# Substitutions in a minibinder against an NAD-dependent epimerase/dehydratase

The target is an NAD-dependent epimerase/dehydratase domain-containing protein from the Terrabacteria group.

Target sequence: MNMQSHYVILGAGQLGLAVMDELVARGASLKLINRSGKVNEALPEKVRLVAADITQPDQVADVCVDADTVFFCAQPPYNQWPELFPPLVKSVIEGIAQAGVKLVFASNLYMYGSTEGQVLHESLPYAAQTRKGQTRANVDRRLLEAHKQGQIQVTIGRAADFYGPRVTNSAVGEMLFKAALNGKTANLFGDIDLPHTYTYIRDFAQALVTLSEHEEAYGRAWHVPSAPTITTRQFVQLLEAEVQQPVRVRTAGKLMMQMVGLFNPMARESVEMLYEFAEPFVVDHSRFEAAFGNGVTPHKNAIQETIAWYRTQNT

Starting binder sequence: MTLEELLELIRDYGETREADAVDVVEAVFSFVEKEGEKLSKEEWKELMEVFAENGLAQYFNDQ

Computed backbone of the complex, before any changes:
């Protein structure tokens, strides 16, 4: 009898692997689920990689049948959220309900839309006008309604733009870290003198695990802890100090931002969220802190760990 | 570098993934800084479509 192997992770992307690392560090055994049954790294012995199509409720139920808690970290391709996220969420809700297990959903902050620099609190309306923001609003609402109706037990952790080990496709991903390590110009969008909350991916993973362990977390969405907000320029300066050389930055100029409206639907879908870098983006996580504490990694230390990971990737 | 040469660079990246994405994005941003005001709306549309269709715009979004 293995009473200590109570976790399933749906999705083996950057966040799913970060949650895996956190659970393994706590001595847990778990199942890691993706469609292919393959990942591009060695997995700890306590982790069983299982192939499943989680768009099929019966397959969700099958892989989750013996779990106490399931981490929903999978998401469809970034450019296809409006078409693919709703049926995926429907399948996971049905499969989780059939298995009778608790669900932790990894979400973001897109549902609020442009707030013109207003601090982001959980009480803000879902005002997004972008397709992705509307999709996130609808998905989060559907999950919370399913909980309210007694179909599932779910808690939602919402993170800001995150960075860290394995995070390459991000505003503060390889365009910044790999460029800096190789002495190349970092090409960034937006105004880097604005305050911008960034979440360290390991802190996000820890917050999701914390939410899973607390009954009062279920039925609600929570902003996860982030290090104190700084400007993107200050973030770059911390990186400069760590790599001990200047990091040249070029921003996408006013002209490129003005041309966003000429993008075809696919191109527009890929860049519609760039408004977040043209206004202050400050996230409040005081509800999480009051309920569960504030376990954050200072940006300096998180940047140090991120650099260590990029150095292992052979540039 | 001409616009046509830049578009070919982006498409070659998208097809082969052999070039470093950091270098390809640098070529785009540098071209836009130097030549962007000279481009027609049609040329801008083509550049941004090729940029997005070949997976470069996604480096600026967090998931």
């Amino acid at each position: 009898m293995n009473m200590q192997s109570h976790y399933v992770i749906l999705g083996a992307g950057q966040l799913g692997l970060a949650v895996m690392d956190e659970l393994v560090a706590r001595g847990a055994s778990l199942k890691l689920i993706n469609r292919s049954g393959k990942v591009n790294e060695a997995l700890p012995e306590k982790v069983r990689l299982v192939a499943a199509d989680i768009t099929q409720p019966d397959q969700v139920a099958d892989v989750c049948v013996d779990a106490d808690t399931v981490f929903f970290c999978a998401q469809p391709p970034y450019n296809q959220w409006p078409e693919l996220f709703p049926p995926l969420v429907k399948s996971v809700i049905e499969g989780i309900a059939q298995a009778g297990v608790k669900l932790v959903f990894a979400s973001n902050l897109y549902m609020y839309g442009s707030t013109e620099g207003q601090v982001l609190h959980e009480s803000l309306p879902y005002a997004a006008q972008t397709r992705k923001g509307q999709t996130r609003a609808n998905v989060d609402r559907r999950l919370l309604e399913a909980h309210k109706q007694g179909q599932i037990q779910v808690t939602i952790g919402r993170a800001a733009d995150f960075y860290g080990p394995r995070v390459t496709n991000s505003a503060v991903g390889e365009m910044l870290f790999k460029a800096a390590l190789n002495g190349k110009t970092a090409n960034l969008f937006g105004d880097i003198d604005l305050p911008h909350t960034y979440t360290y991916i390991r802190d996000f993973a820890q917050a999701l695990v914390t939410l899973s362990e607390h009954e009062e977390a279920y039925g609600r969405a929570w902003h996860v802890p982030s290090a104190p907000t700084i400007t993107t320029r200050q973030f770059v300066q911390l990186l400069e100090a760590e790599v001990q050389q200047p990091v040249r930055v070029r921003t996408a100029g006013k002209l490129m931002m003005q041309m966003v409206g000429l993008f075809n639907p696919m191109a527009r879908e890929s860049v519609e969220m760039l408004y977040e870098f043209a206004e202050p983006f400050v996230v409040d996580h005081s509800r999480f802190e009051a309920a569960f504490g504030n376990g954050v990694t200072p940006h300096k230390n998180a940047i140090q760990e991120t650099i260590a990971w990029y150095r292992t990737q052979n540039t | 570098m001409t616009l046509e040469e830049l578009l070919e660079l982006i498409r070659d990246y998208g097809e082969t993934r052999e070039a470093d994405a950091v270098d390809v994005v640098e070529a785009v941003f540098s071209f836009v800084e130097k030549e962007g005001e000279k481009l027609s709306k049609e040329e801008w549309k083509e550049l941004m479509e090729v940029f997005a269709e070949n997976g470069l715009a996604q480096y600026f979004n967090d998931q």

All structures and binding outcomes described here are computational predictions, not measurements.

## 1. D20L+V22L+V32L

Checked in silico, D20L+V22L+V32L looks like a large downgrade. Binder loop residue D20 forms salt bridges with target K178 and K184, whereas L20 finds no stable partner. In helix 2, L22 keeps the valine's packing against target M175, A179 and K184 but loses K178, and position 32 remains peripheral. Binder Y59 also loses its hydrogen bond to target E174. The missing charge pairs are a plausible cause, although the substitutions are not tested separately.

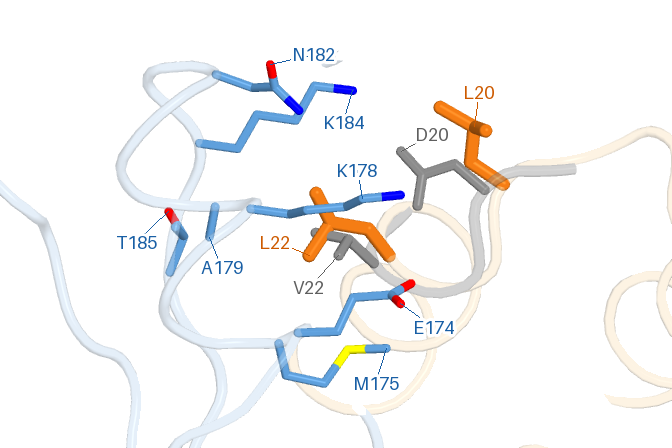
V22L and D20L near target M175, K178, A179 and K184, with old side chains gray, new ones orange and target residues blue. Only one of the repeated predictions is pictured each time, with dashes for its possible hydrogen bonds; a bond that most other predictions lack is treated as absent in the text.

## 2. S30D

With S30D swapped in, the candidate is predicted to bind much like the parent sequence. In helix 2, a serine that only grazes target R250 becomes an aspartate that forms a salt bridge with it. Binder E26 and E33 already pair with this arginine, so another carboxylate may add little, and contacts with target F263 and N264 are lost. The substitution is not retained.

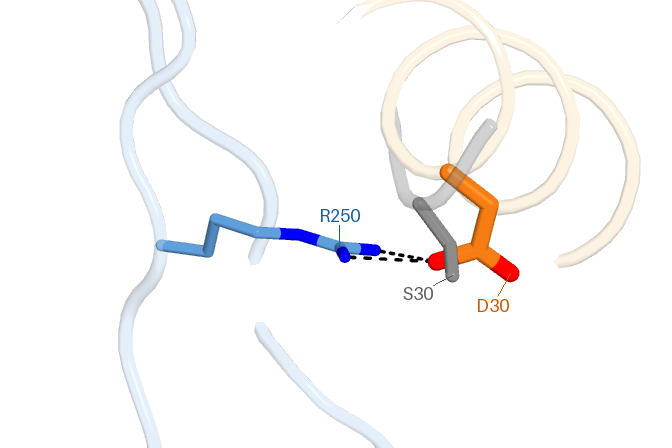
S30D beside target R250.

## 3. V25L

Versus the parent sequence, the V25L candidate is predicted to be a much weaker binder. V25, in helix 2, rests against target M175 and N187. Leucine keeps only M175, and binder D20 loses its salt bridge to target K178. The longer side chain may fit poorly here and displace its neighbors. Valine stays.

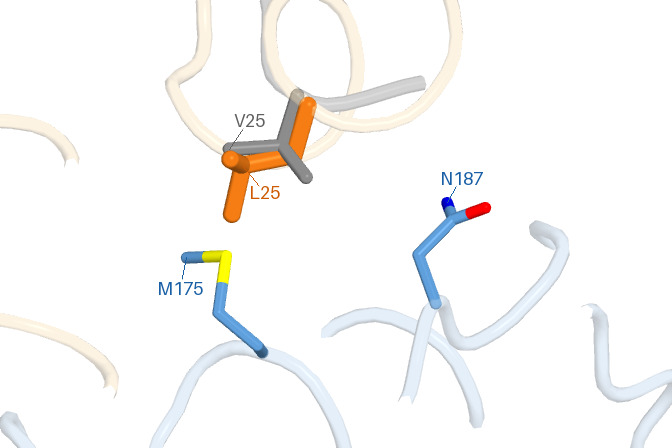
V25L with target M175 and N187.

## 4. D23W

D23W is expected to impair binding severely. It removes a helix 2 salt bridge to target K184, and the candidate cannot be placed reliably on the target. Lost charge, the bulk of the indole or both may be responsible. The parent sequence is kept.

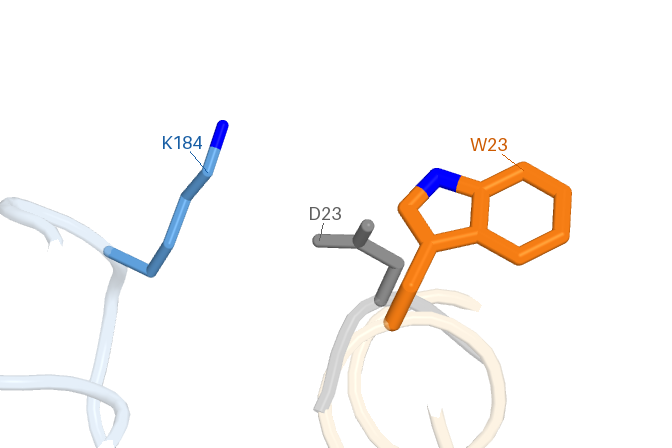
D23W beside target K184.

## 5. D62L

D62L is a predicted setback. In the binder's C-terminal loop, D62 lies against the like-charged target D161 and hydrogen-bonds through its backbone to target Y110. Leucine removes the apparent repulsion but gives up that bond, contacting target F277 instead. Binder Q63 gains hydrogen bonds, while E49 loses its bond to target N264. The rearrangement may cost more than it returns, and it is not carried forward.

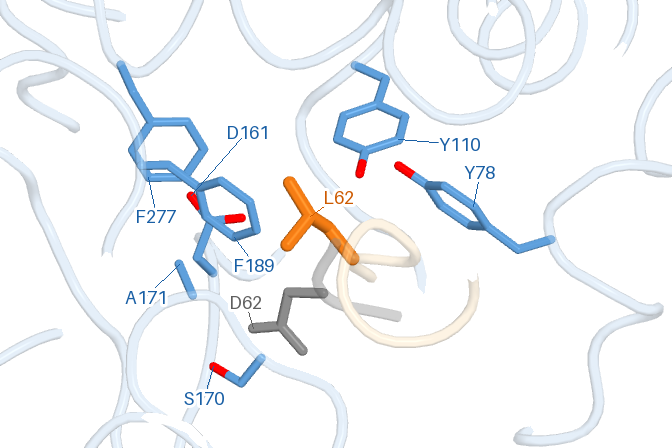
D62L among target Y110, D161 and F277.

## 6. Q63N

In silico, Q63N looks like a wash. The binder's terminal residue keeps its backbone hydrogen bond to target Q75, but the shorter amide trades a side-chain bond to Q75 for packing against target F162. These changes may roughly cancel. Glutamine stays.

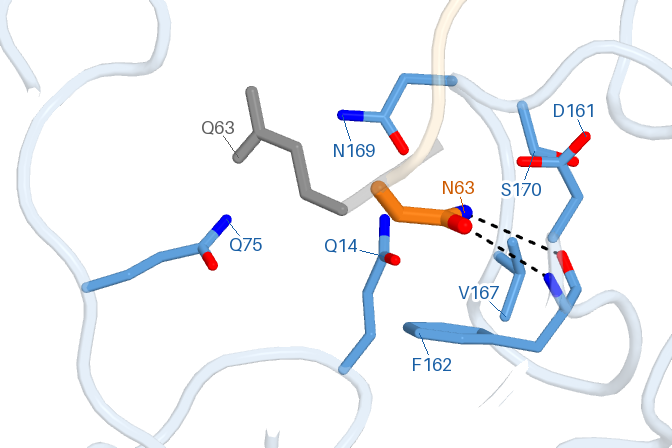
Q63N near target Q75 and F162.

## 7. E37W+M48I+Y59N

Introducing E37W+M48I+Y59N gives a far weaker predicted binder. In the parent sequence, E37 of helix 2 only brushes target L255. In helix 3, M48 contacts target M256 and F263, and Y59 lies against target N169, E174 and M175. The candidate has no reliable bound structure, so the loss cannot be traced to any one substitution. None is retained.

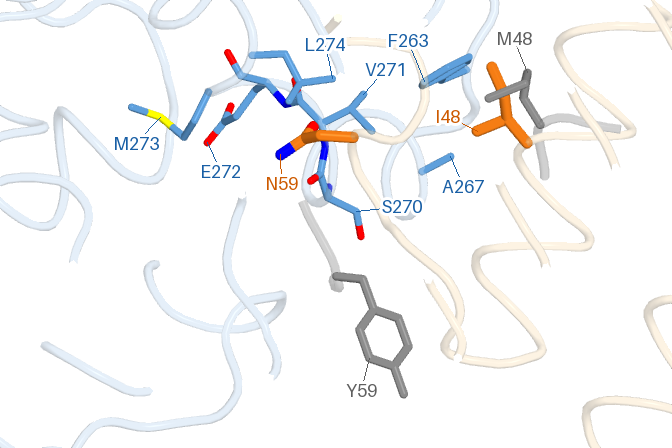
Y59N and M48I laid onto the parent sequence's pose, with target F263, A267, S270 and L274.

## 8. F29H

Relative to the parent sequence, F29H is modelled as by far the weaker binder. F29, in helix 2, covers a broad target patch comprising N187, L188, F189, R250, T251 and A252. With histidine, no dependable pose emerges. The smaller, more polar ring probably cannot replace this hydrophobic packing, and phenylalanine is kept.

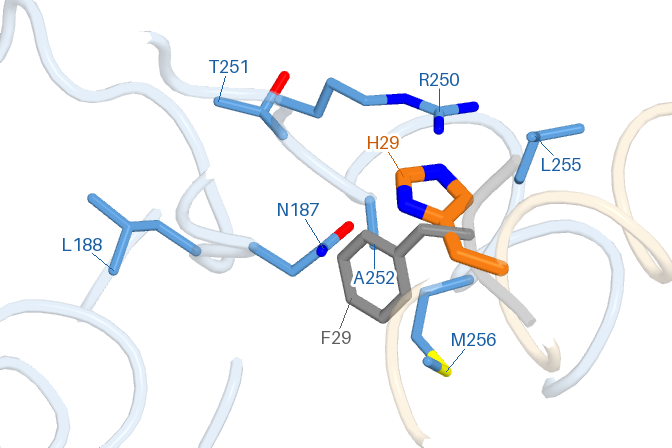
F29H with target N187, L188, R250, T251 and A252.

## 9. E33K

E33K is predicted to impair binding. E33, in helix 2, forms a salt bridge with target R250, which lysine hardly contacts. The charge reversal presumably turns an attraction into a repulsion. Glutamate stays.

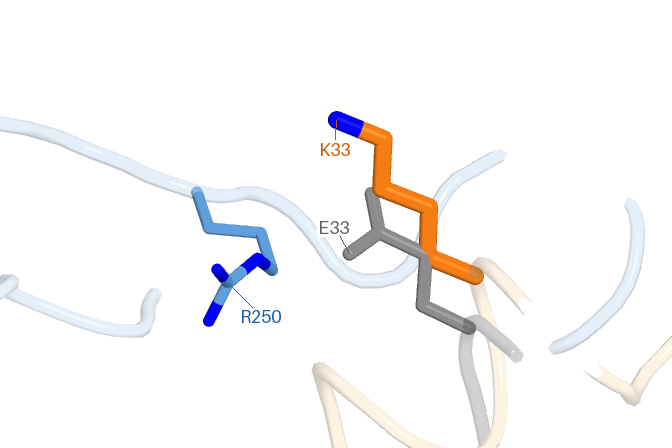
E33K beside target R250.

## 10. E49D+E53K+F60W

E49D+E53K+F60W is computed to be about neutral. In helix 3, D49 preserves the hydrogen bond to target N264, and K53 gives up only marginal contacts. In the terminal loop, W60 keeps target F189, exchanges L188 for M175 and hydrogen-bonds to the N187 backbone. Neighboring binder Y59 loses its bond to target E174, so gains and losses may balance. The parent sequence is unchanged.

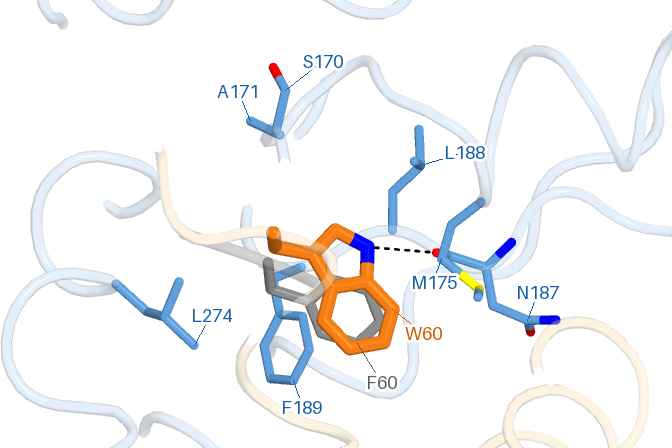
F60W among target M175, N187, L188 and F189.

## 11. Y59H

Assessed computationally, Y59H appears to make little difference. At the end of helix 3, histidine retains the tyrosine's hydrogen bond to target E174 and its contact with M175, but no longer packs against N169. A smaller hydrogen-bond donor therefore seems sufficient in this pose. The substitution is not adopted.

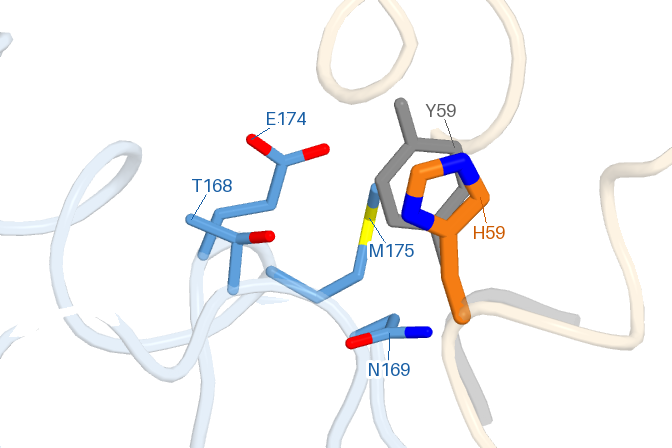
Y59H near target N169, E174 and M175.

## 12. A21Y+D23Y+N61H

With A21Y+D23Y+N61H in place, predicted binding ends up much weaker. In helix 2 of the parent sequence, A21 is peripheral and D23 pairs with target K184. Binder loop residue N61 hydrogen-bonds to target Y78 and the S270 backbone. The candidate yields no trustworthy pose and is dropped. An aromatic residue at position 23 could suffice to explain this, as D23W suggests, but D23Y is not isolated.

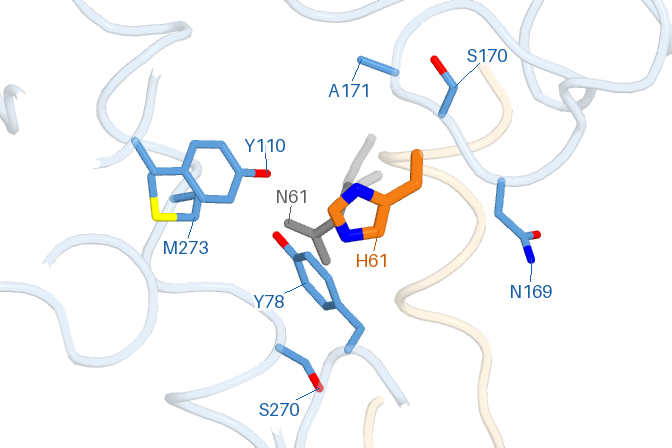
N61H laid onto the parent sequence's pose, with target Y78, Y110 and S270.

## 13. Y59K

Compared with the parent sequence, the Y59K candidate is the stronger predicted binder. Lysine replaces the tyrosine's hydrogen bond to target E174 with a salt bridge and still packs against M175. Backbone-to-backbone hydrogen bonds also form between binder K59 and target S170, and between binder F60 and target A171. Since histidine makes little difference, a full positive charge on a flexible chain may be what helps. This candidate becomes the parent sequence.

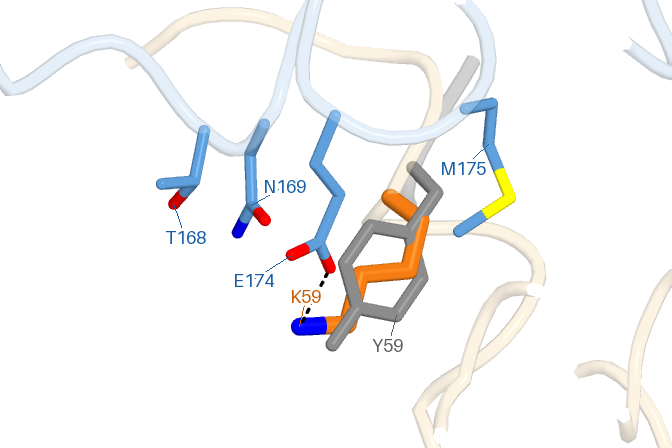
Y59K near target N169, E174 and M175.

## 14. Q58L

Q58L is expected to improve binding. In helix 3, Q58 only skims target N169, whereas leucine packs against target Y78, whose aromatic ring suits a nonpolar partner. Binder N61 gains a hydrogen bond to target Y110, and Q63 gains one to the target F162 backbone. Binder D62 leaves target F162 and the like-charged D161 for N169. Both the new packing and the adjusted tail may contribute. Q58L joins Y59K in the parent sequence.

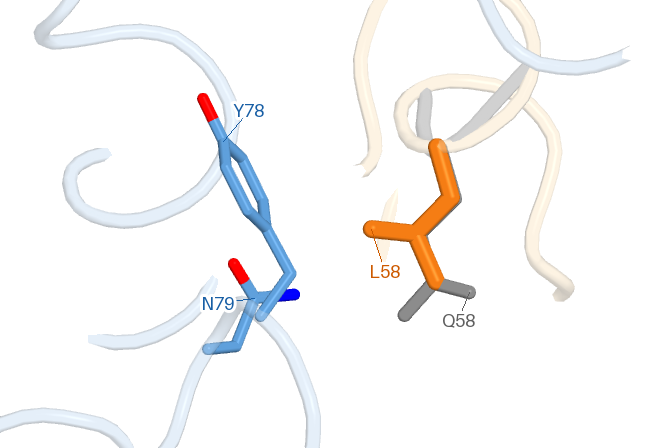
Q58L with target Y78 and N79.

## 15. W44Q+A57G+K59Y

W44Q+A57G+K59Y is a predicted improvement. All three substitutions lie in helix 3, and the pose shifts. Q44 keeps target M259 but loses the tryptophan's contacts with L255 and M256. G57 makes a backbone hydrogen bond to target N169, where alanine only grazed S270. Y59 gives up the lysine's salt bridge and takes a new position against target M175, N187, L188 and F189, hydrogen-bonding to the A171 and N187 backbones.

Binder L58 loses its contact with target Y78, and binder D20 approaches the like-charged target E174. Glycine's flexibility may let the tyrosine reach its new site, but no single substitution can be credited. All three are carried forward.

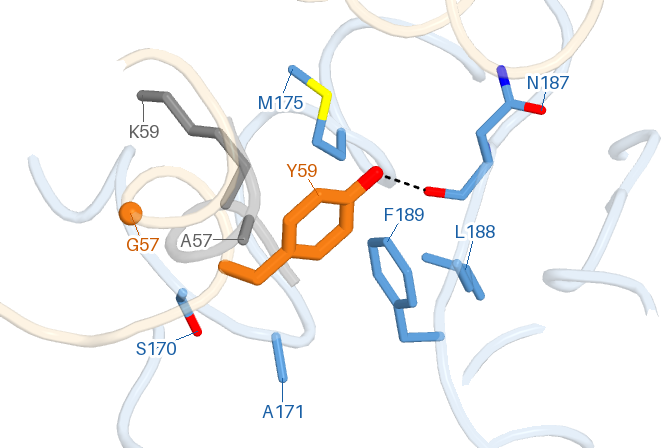
K59Y and A57G, with the previous binder laid onto the new pose, near target A171, M175, N187, L188 and F189.

## Final design and target preferences

The best design carries W44Q+A57G+Q58L, with position 59 back to tyrosine. It has a confidently modelled interface and is predicted to bind far better than the starting binder.

Final binder sequence: MTLEELLELIRDYGETREADAVDVVEAVFSFVEKEGEKLSKEEQKELMEVFAENGLGLYFNDQ

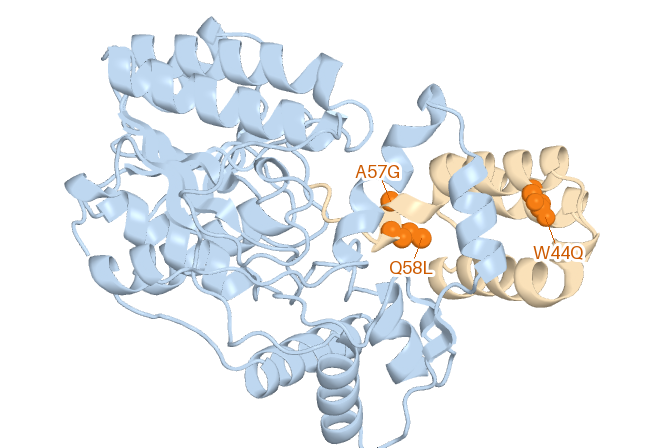
The final complex, with the target pale blue, the binder pale orange and side chains that differ from the start as orange spheres.

The predictions favor acidic binder residues facing the target's basic ones: D20 and D23 toward the K178/K184 patch, and E26 and E33 toward R250. Between them, compact valines at 22 and 25 suit target M175, and phenylalanine at 29 suits the surface around target F189 and A252. In the final model, binder V32, L47 and M48 add nonpolar packing around target M259.

Near the C terminus, the predictions favor a segment able to hydrogen-bond with target N169, S170 and A171, here with glycine at 57 and leucine at 58. Position 59 depends on context: lysine suits target E174 in the earlier pose, while tyrosine covers target N187 to F189 in the final one, where binder F60 meets target Y78, M273 and L274.

The predictions disfavor aromatic bulk at binder position 23, leucine at 25 or 62, histidine at 29 and a positive charge at 33. An extra acid beside target R250 brings no clear predicted gain.